# Side-chain swaps in an antibody Fv designed against an HRDC domain-containing protein

The target is an HRDC domain-containing protein from Bacillota: MPIEDTPIYKELREYRIVKSREERIKAYYIYNNAQMEQIIAEMPETYGELMQIKGFADKNCSKYGDAIIDIVKKHK

The starting Fv, with VH and VL each numbered sequentially: VH: EVKLVESGGGLVQPGGSLSLSCAASGFTLSYRYMTWVRQPPGKALEWLALIRNMFRGGTTEYSASVKGRFTISRDNSQSILYLQMNALRAEDSATYYCTRQVGRSGAMNYWGQGTTLTVSS VL: DIQMTQSPASLSVSVGETVTITCRATKNIDNKLAWYQQKQGRSPQLLVYAANFLADGVPSRFSGSGSGTQFSLRINSLQSEDFGNYYCQHGYSFPLTFGGGTKLEIK

This is the structural model for those sequences.
């Protein structure tokens, strides 16, 4: 199954779309496709696990981390 | 709740074969890196094998001690991880654990209760 | 292969004391170091991953530190339930290897 067809990919993409509209910024400023694929490949369930993914050590973790972890846990 | 339950251990003669199973629940098995680790009585832990998640192609890795004799596999529809063990030796006697790994980090955050293999004549 | 050397091999201490266990890798493993606790007759439990992140449900009296080749696990204010065996493990490259263990005994 292609990664784009997985339920977790679709939910991470939908969250990104919603947040980009709310914040009036381009979607890739939330997280880019490479980062989304890393989230899925690593399946982080805690803040510490998410911080091990390149690009999530700082402000992106604090801003979007809770939602990302909730999505991962939903698809666990 | 994440749960791992190993089964299939027992007494086997040298040169014999045995298949271990690990029933996984509370998560999607195909999304996870899974490993087998063993511990001989009174000794340290030894990593044996790993199977990557579907996003990494489900590829496998083996320790030198078991490569060519043991095979890790899984049935994602039944949520069961397997370890097929062939050409068993007395040195393979141990408690065998099924583990779930934190992505590619190598840490193992969930462990089953273990199943015991004894290889003796 | 990367070898992990733990010290001490065993330790006898009293409840309330502070304990430090060390782990040395033969090669730089960045922060790819985990610590496990194993009580007699039980399966191992993850305490620390990525050198200094506590696993869920682990009391804050446990802490990990280090990077590269030298790592430590510290247990502050030791409790009676903390005795058992402790193992470090690297996840940097294959094969994954464990330290030889540290037996922590409570006086």
């Amino acid at each position: 199954m292609p990664i784009e067809d997985t339920p977790i990919y679709k939910e991470l993409r939908e969250y990104r779309i919603v947040k980009s509209r709310e914040e009036r910024i381009k979607a890739y400023y939330i997280y880019n496709n490479a980062q989304m694929e890393q989230i899925i490949a690593e399946m982080p369930e805690t803040y510490g696990e998410l911080m091990q993914i390149k690009g999530f050590a700082d402000k992106n973790c604090s801003k979007y981390g809770d939602a990302i972890i909730d999505i991962v846990k939903k698809h666990k | 709740e994440v749960k791992l339950v190993e089964s299939g251990g027992g007494l086997v003669q040298p040169g014999g074969s045995l298949s271990l199973s690990c029933a996984a629940s509370g998560f999607t098995l195909s999304y996870r890196y899974m490993t087998w680790v063993r511990q001989p009585p009174g000794k340290a832990l030894e990593w044996l094998a790993l199977i990557r998640n579907m996003f990494r192609g489900g590829t496998t890795e083996y320790s030198a001690s078991v490569k060519g004799r043991f095979t890790i596999s899984r049935d994602n529809s039944q949520s069961i991880l397997y370890l097929q063990m062939n050409a068993l030796r007395a040195e393979d006697s141990a408690t065998y654990y099924c583990t779930r790994q934190v992505g590619r980090s190598g840490a193992m955050n969930y462990w089953g209760q273990g199943t015991t293999l004894t290889v003796s004549s | 292969d990367i070898q992990m050397t733990q010290s001490p091999a065993s330790l006898s201490v009293s409840v309330g004391e502070t304990v430090t266990i060390t782990c040395r890798a033969t090669k730089n493993i960045d922060n790819k170091l985990a610590w496990y606790q194993q009580k007699q007759g039980r399966s191992p439990q993850l305490l620390v991953y990525a050198a200094n992140f506590l696993a869920d449900g682990v009391p804050s009296r446990f802490s990990g530190s280090g990077s590269g080749t030298q790592f430590s696990l510290r247990i502050n204010s030791l409790q009676s339930e903390d005795f058992g065996n402790y193992y470090c493990q690297h996840g940097y490259s294959f094969p994954l290897t464990f330290g030889g263990g540290t037996k922590l005994e409570i006086k």

All structures and binding effects described here are computed predictions, and none is an experimental measurement.

1. The first design carries R56L in VH CDR-H2, where Arg56 only grazes target Ala41. Predicted affinity is essentially unchanged, and the starting Fv remains the running best. Leucine settles against Ala41, but this small nonpolar contact apparently brings no net benefit.

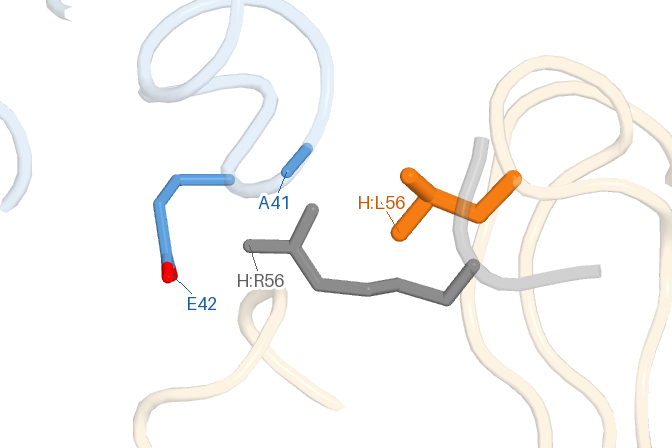
VH R56L beside target Ala41 and Glu42, with the old side chain in gray, the new one in orange and target residues in blue. These views use one predicted model apiece and draw its polar contacts as dashes; a bond that most other predictions lack is treated as absent in the text.

2. R32I replaces VH Arg32 in CDR-H1, which lies against target Met43, hydrogen-bonds to its backbone and forms a salt bridge with Glu45. The design ranks lower and is set aside. Its pose is too uncertain to interpret, but an isoleucine side chain can supply neither polar interaction, which probably explains the decline.

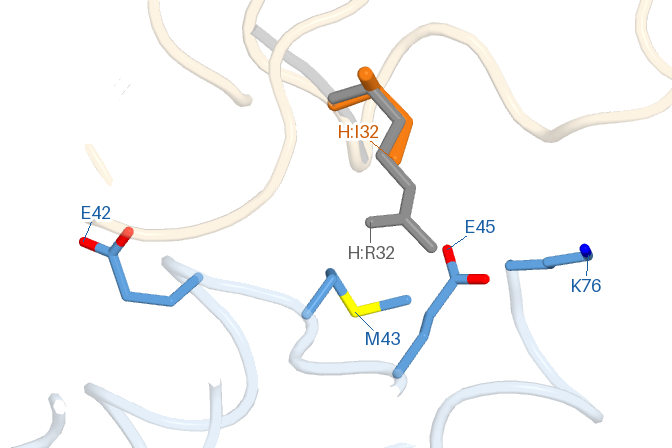
VH R32I with target Glu42, Met43, Glu45 and Lys76.

3. In CDR-H2, M54W enlarges VH Met54, which has only marginal contact with target Met1 and Thr6. Predicted affinity increases, making this the running best. Tryptophan rests on target Ile3 and Thr6, while neighboring VH Phe55 gives up Thr6 and Ile40. The broad indole ring seems to cover this patch well enough to outweigh those losses.

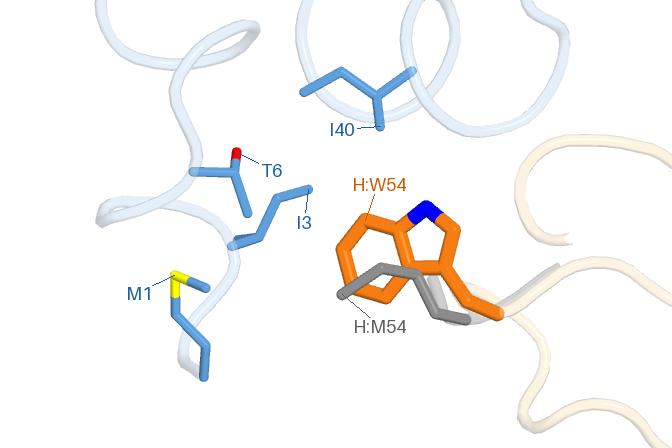
VH M54W with target Met1, Ile3, Thr6 and Ile40.

4. VH Phe27 in CDR-H1 brushes target Lys76, and F27I exchanges its ring for a branched chain. The result is a poorer predicted binder, which is not kept. No reliable pose emerges, and so slight an original contact hardly explains the loss. The ring may instead support the shape of the loop.

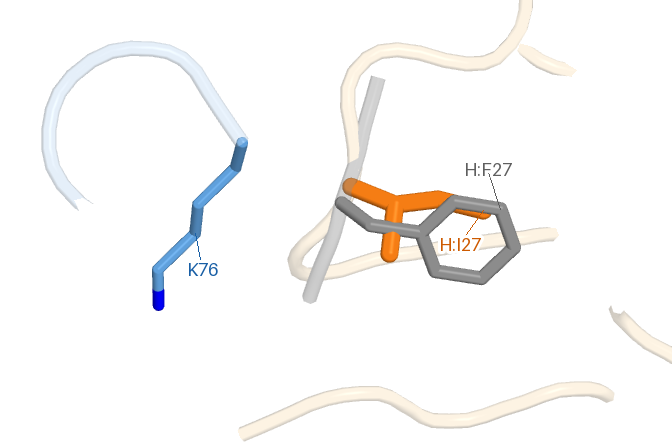
VH F27I near target Lys76.

5. Y31R puts a positive charge in CDR-H1, where VH Tyr31 lies against target Met43 and His75. The predicted effect is negative, so tyrosine stays. Arginine hydrogen-bonds to the His75 backbone but loses the packing against both residues, suggesting that a polar link is a poor substitute for the ring's flat surface.

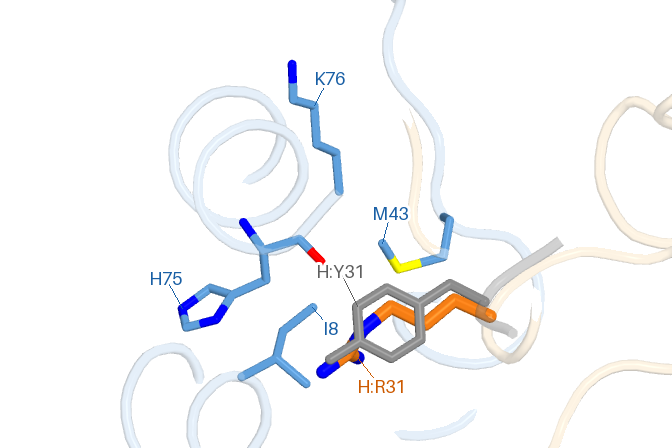
VH Y31R with target Ile8, Met43, His75 and Lys76.

6. Y31L places leucine at the same site, again replacing the VH tyrosine that touches target Met43 and His75. This design ranks below the running best and is dropped. Leucine retains Met43 but not His75, although VH Arg104 gains a hydrogen bond to target Gln38. Hydrophobicity alone seems insufficient without the reach of the ring.

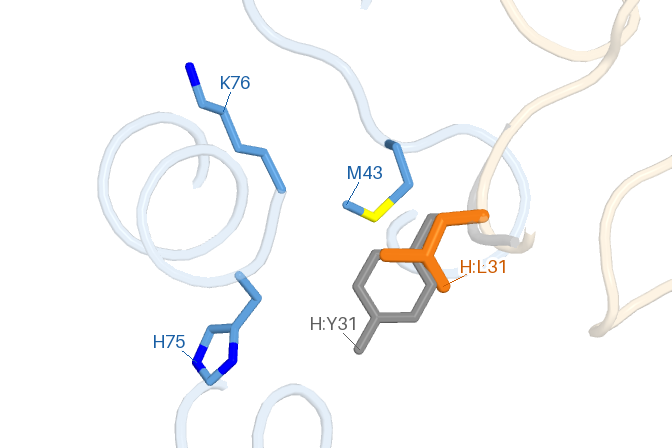
VH Y31L with target Met43, His75 and Lys76.

7. In CDR-H3, V102W adds bulk to VH Val102, which sits against target Glu49. The ranking holds roughly level, and valine is retained. Tryptophan contacts target Glu42, Pro44, Glu49 and Gln52 and hydrogen-bonds to the Glu42 backbone, while VL Tyr49 loses its bond to the target Glu49 backbone. Gains and losses may cancel, so a wider footprint need not mean tighter predicted binding.

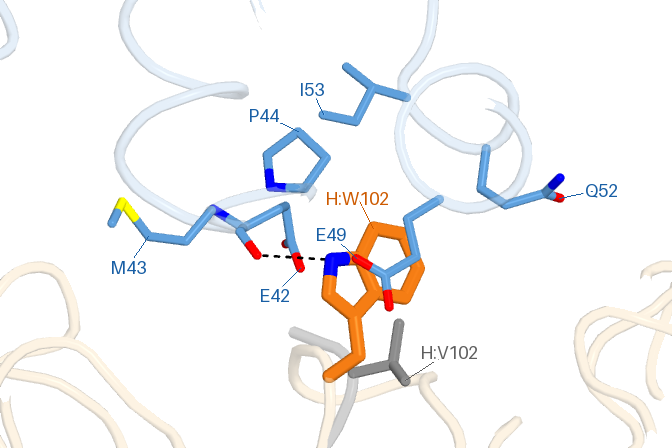
VH V102W with target Glu42, Met43, Pro44, Glu49, Gln52 and Ile53.

8. Y33S shortens VH Tyr33, a CDR-H1 residue that just reaches target Ala41. The design is a better predicted binder and becomes the running best. Serine makes no lasting target contact, and VH Tyr31 loses target His75. However, VH Arg56 gains a salt bridge with target Glu42, and VH Arg104 a hydrogen bond to target Gln38. Removing the ring plausibly gives these arginines room to engage.

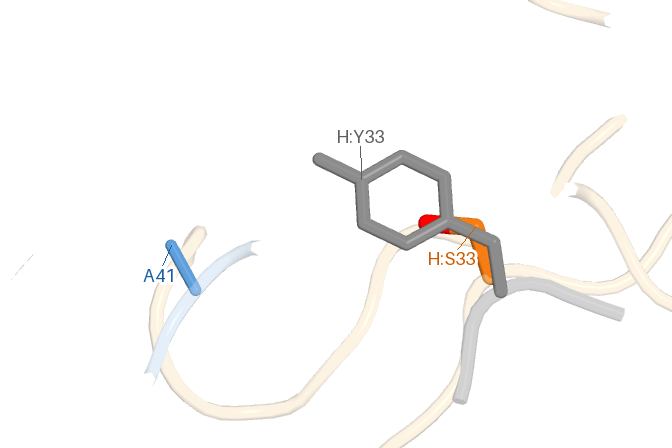
VH Y33S near target Ala41.

9. VH Phe55 in CDR-H2 now contacts target Ile3, Glu37 and Ala41, and F55M replaces it with a flexible chain. Predicted affinity increases, and the swap is carried forward. Methionine keeps Ile3 and Ala41 and trades Glu37 for Ile40. It probably fits this nonpolar patch more easily than a rigid ring does beside VH Trp54.

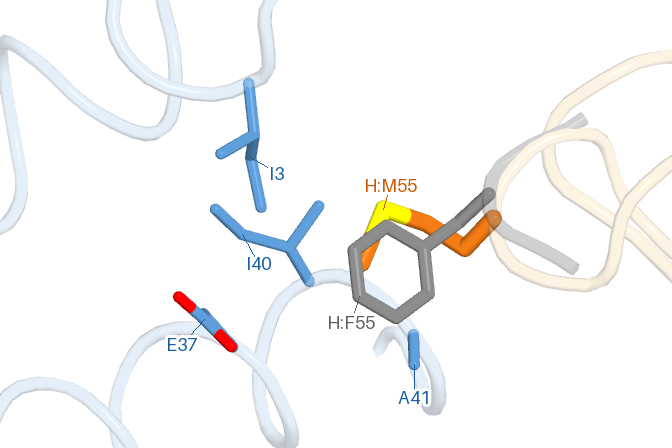
VH F55M with target Ile3, Glu37, Ile40 and Ala41.

10. Y92K alters VL Tyr92 in CDR-L3, which has no persistent contact with the target. The predicted effect is neutral, leaving the running best in place. Lysine likewise finds no partner, and a new hydrogen bond from VH Arg32 to the target Glu42 backbone brings no evident gain. The position appears peripheral.

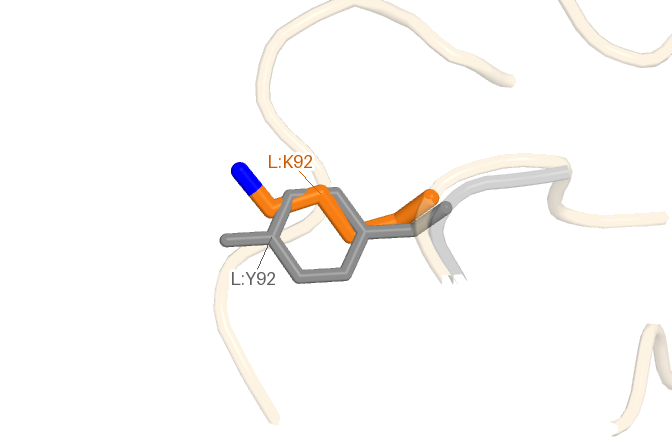
VL Y92K, with no target residue close enough to be drawn.

11. G103F adds an aromatic side chain to CDR-H3, where VH Gly103 skims target Glu42. The design ranks higher and takes over as the running best. Phenylalanine itself still only skims Glu42. Elsewhere, VH Tyr31 gains contact with target Lys76, and VH Arg32 and Arg56 bond to the backbones of target Glu42 and Ala41, respectively, while VH Arg104 stops packing against Glu42. The benefit is probably indirect, perhaps through a less flexible loop.

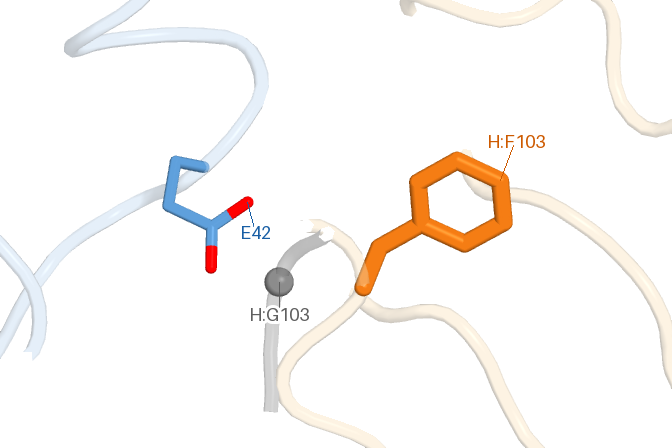
VH G103F beside target Glu42.

12. V102K offers a positive charge to target Glu49, against which VH Val102 rests. Predicted affinity decreases sharply, and the swap is discarded. Lysine forms a salt bridge with Glu49, and some contacts appear elsewhere, but VH Arg32 and Arg104 lose backbone-mediated bonds to target Glu42, and VH Arg56 its packing against target Ala41. Since valine and tryptophan are both tolerated, this site seems to prefer nonpolar cover to a charge that is costly to strip of water.

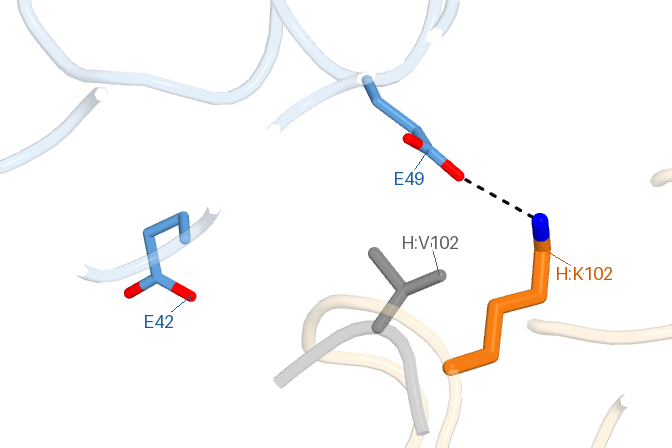
VH V102K with target Glu42 and Glu49.

13. In CDR-H2, N53R lengthens VH Asn53, which hydrogen-bonds to the backbone of target Ala41. The design ranks far lower and is not kept. Its binding geometry cannot be predicted with confidence. A short amide suits a close approach to the backbone, and arginine may simply be too long for the space.

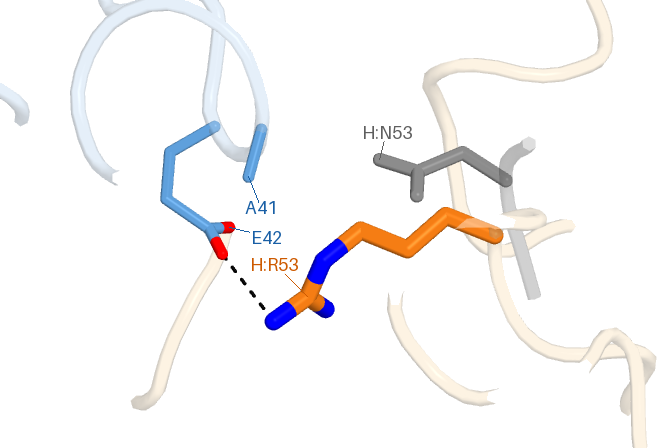
VH N53R with target Ala41 and Glu42.

14. VL Phe53 in CDR-L2 covers target Gly48 and Met51, and F53I makes it aliphatic. The predicted effect is negative, so phenylalanine stays. Isoleucine touches only Gly48, and VL Asn31 loses its hydrogen bond to target Gln52. VH Arg104 gains packing and a salt bridge with target Glu42, apparently without compensating. A flat ring likely suits the surface left open by glycine while also reaching Met51.

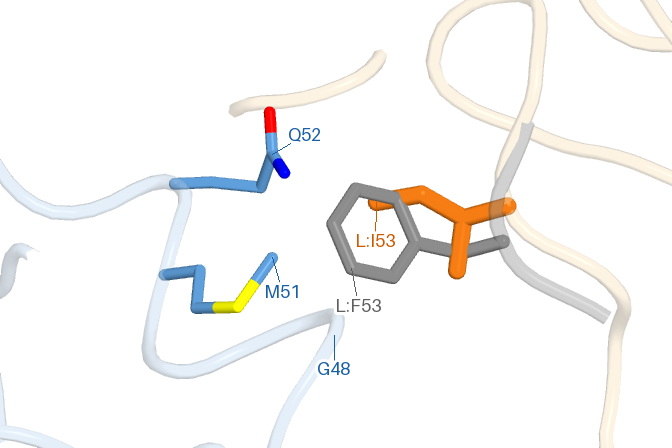
VL F53I with target Gly48, Met51 and Gln52.

15. Y31R is now made in the current running best, where VH Tyr31 lies against target Met43 and Lys76. This is a much poorer predicted binder and is set aside. Arginine makes only glancing contact with target Ile8, Met43, His75 and Lys76. As before, lost aromatic packing is the likely cause, possibly compounded by repulsion from Lys76.

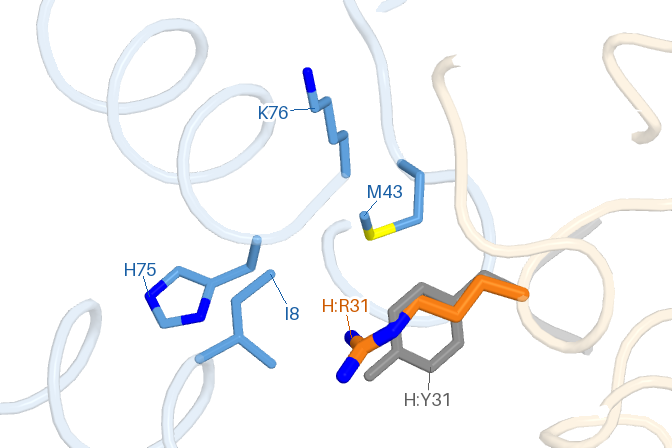
VH Y31R with target Ile8, Met43, His75 and Lys76.

16. W54T substitutes a small polar residue for VH Trp54, which at this stage rests on target Thr6. Predicted affinity decreases steeply, and tryptophan is retained. Threonine holds no stable contact with the target, presumably because it is too short to span the gap.

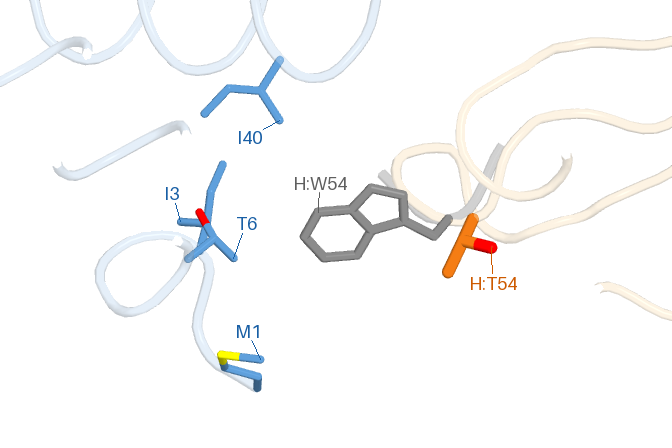
VH W54T with target Met1, Ile3, Thr6 and Ile40.

17. W54L puts a medium-sized hydrophobic residue in place of the same VH tryptophan over target Thr6. The design ranks far below the running best and is dropped. Leucine fails to engage the target, and VH Met55 loses target Ile40. With methionine, threonine and leucine all faring worse than tryptophan, the site appears to need a large, flat surface.

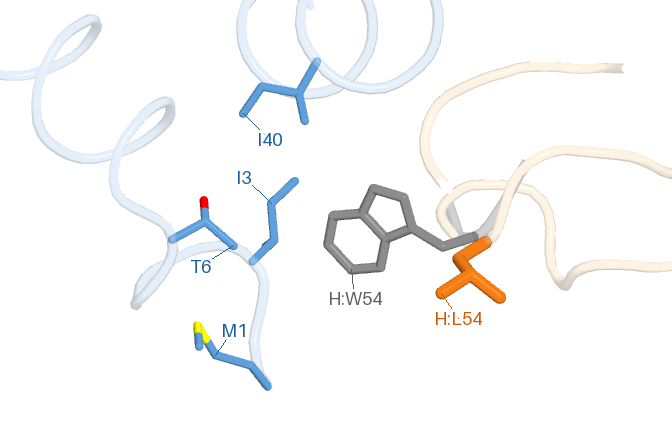
VH W54L with target Met1, Ile3, Thr6 and Ile40.

The best design overall is design 11, which carries Y33S/M54W/F55M/G103F, all in VH. It ranks far above the starting Fv, and its interface is predicted with confidence.

Its sequences are: VH: EVKLVESGGGLVQPGGSLSLSCAASGFTLSYRSMTWVRQPPGKALEWLALIRNWMRGGTTEYSASVKGRFTISRDNSQSILYLQMNALRAEDSATYYCTRQVFRSGAMNYWGQGTTLTVSS VL: DIQMTQSPASLSVSVGETVTITCRATKNIDNKLAWYQQKQGRSPQLLVYAANFLADGVPSRFSGSGSGTQFSLRINSLQSEDFGNYYCQHGYSFPLTFGGGTKLEIK

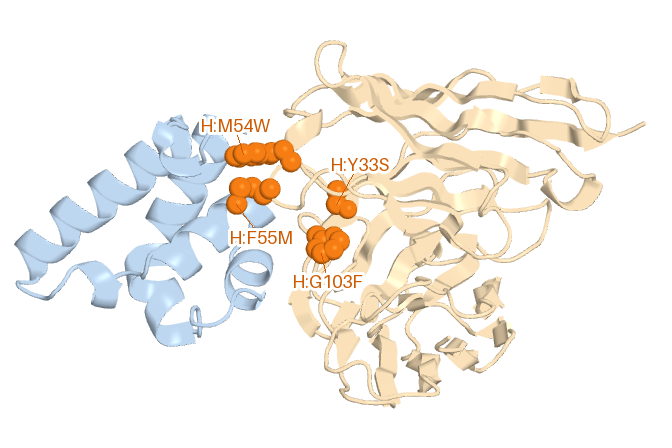
The final complex, with the target in pale blue, the binder in pale orange and side chains that differ from the start as orange spheres.

Against this target, the predictions favor tryptophan at VH 54 and methionine at VH 55, together covering target Ile3, Thr6, Ile40 and Ala41. They also favor aromatic rings at VH 31, over target Met43 and Lys76, and at VL 53, over target Gly48 and Met51.

The polar center of the target, from Ala41 to Glu45, is best met by a short amide at VH 53 and an arginine at VH 32 that binds both backbone and Glu45. VH Arg56 and Arg100 add salt bridges to target Glu42 and Glu45, although the former became engaged only after the neighboring swaps and the latter was never varied. Also untested are VH Arg104, VL Asn31 and VL Tyr49, which hydrogen-bond to target Gln38, Gln52 and Thr46, respectively. A small residue at VH 33 and phenylalanine at VH 103 seem to help indirectly, and VH 102 suits a nonpolar side chain against target Glu49.

The predictions disfavor smaller side chains at VH 54, aliphatic replacements at VH 27, VH 31, VH 32 and VL 53, and new positive charges at VH 31, VH 53 and VH 102, even where a salt bridge can form.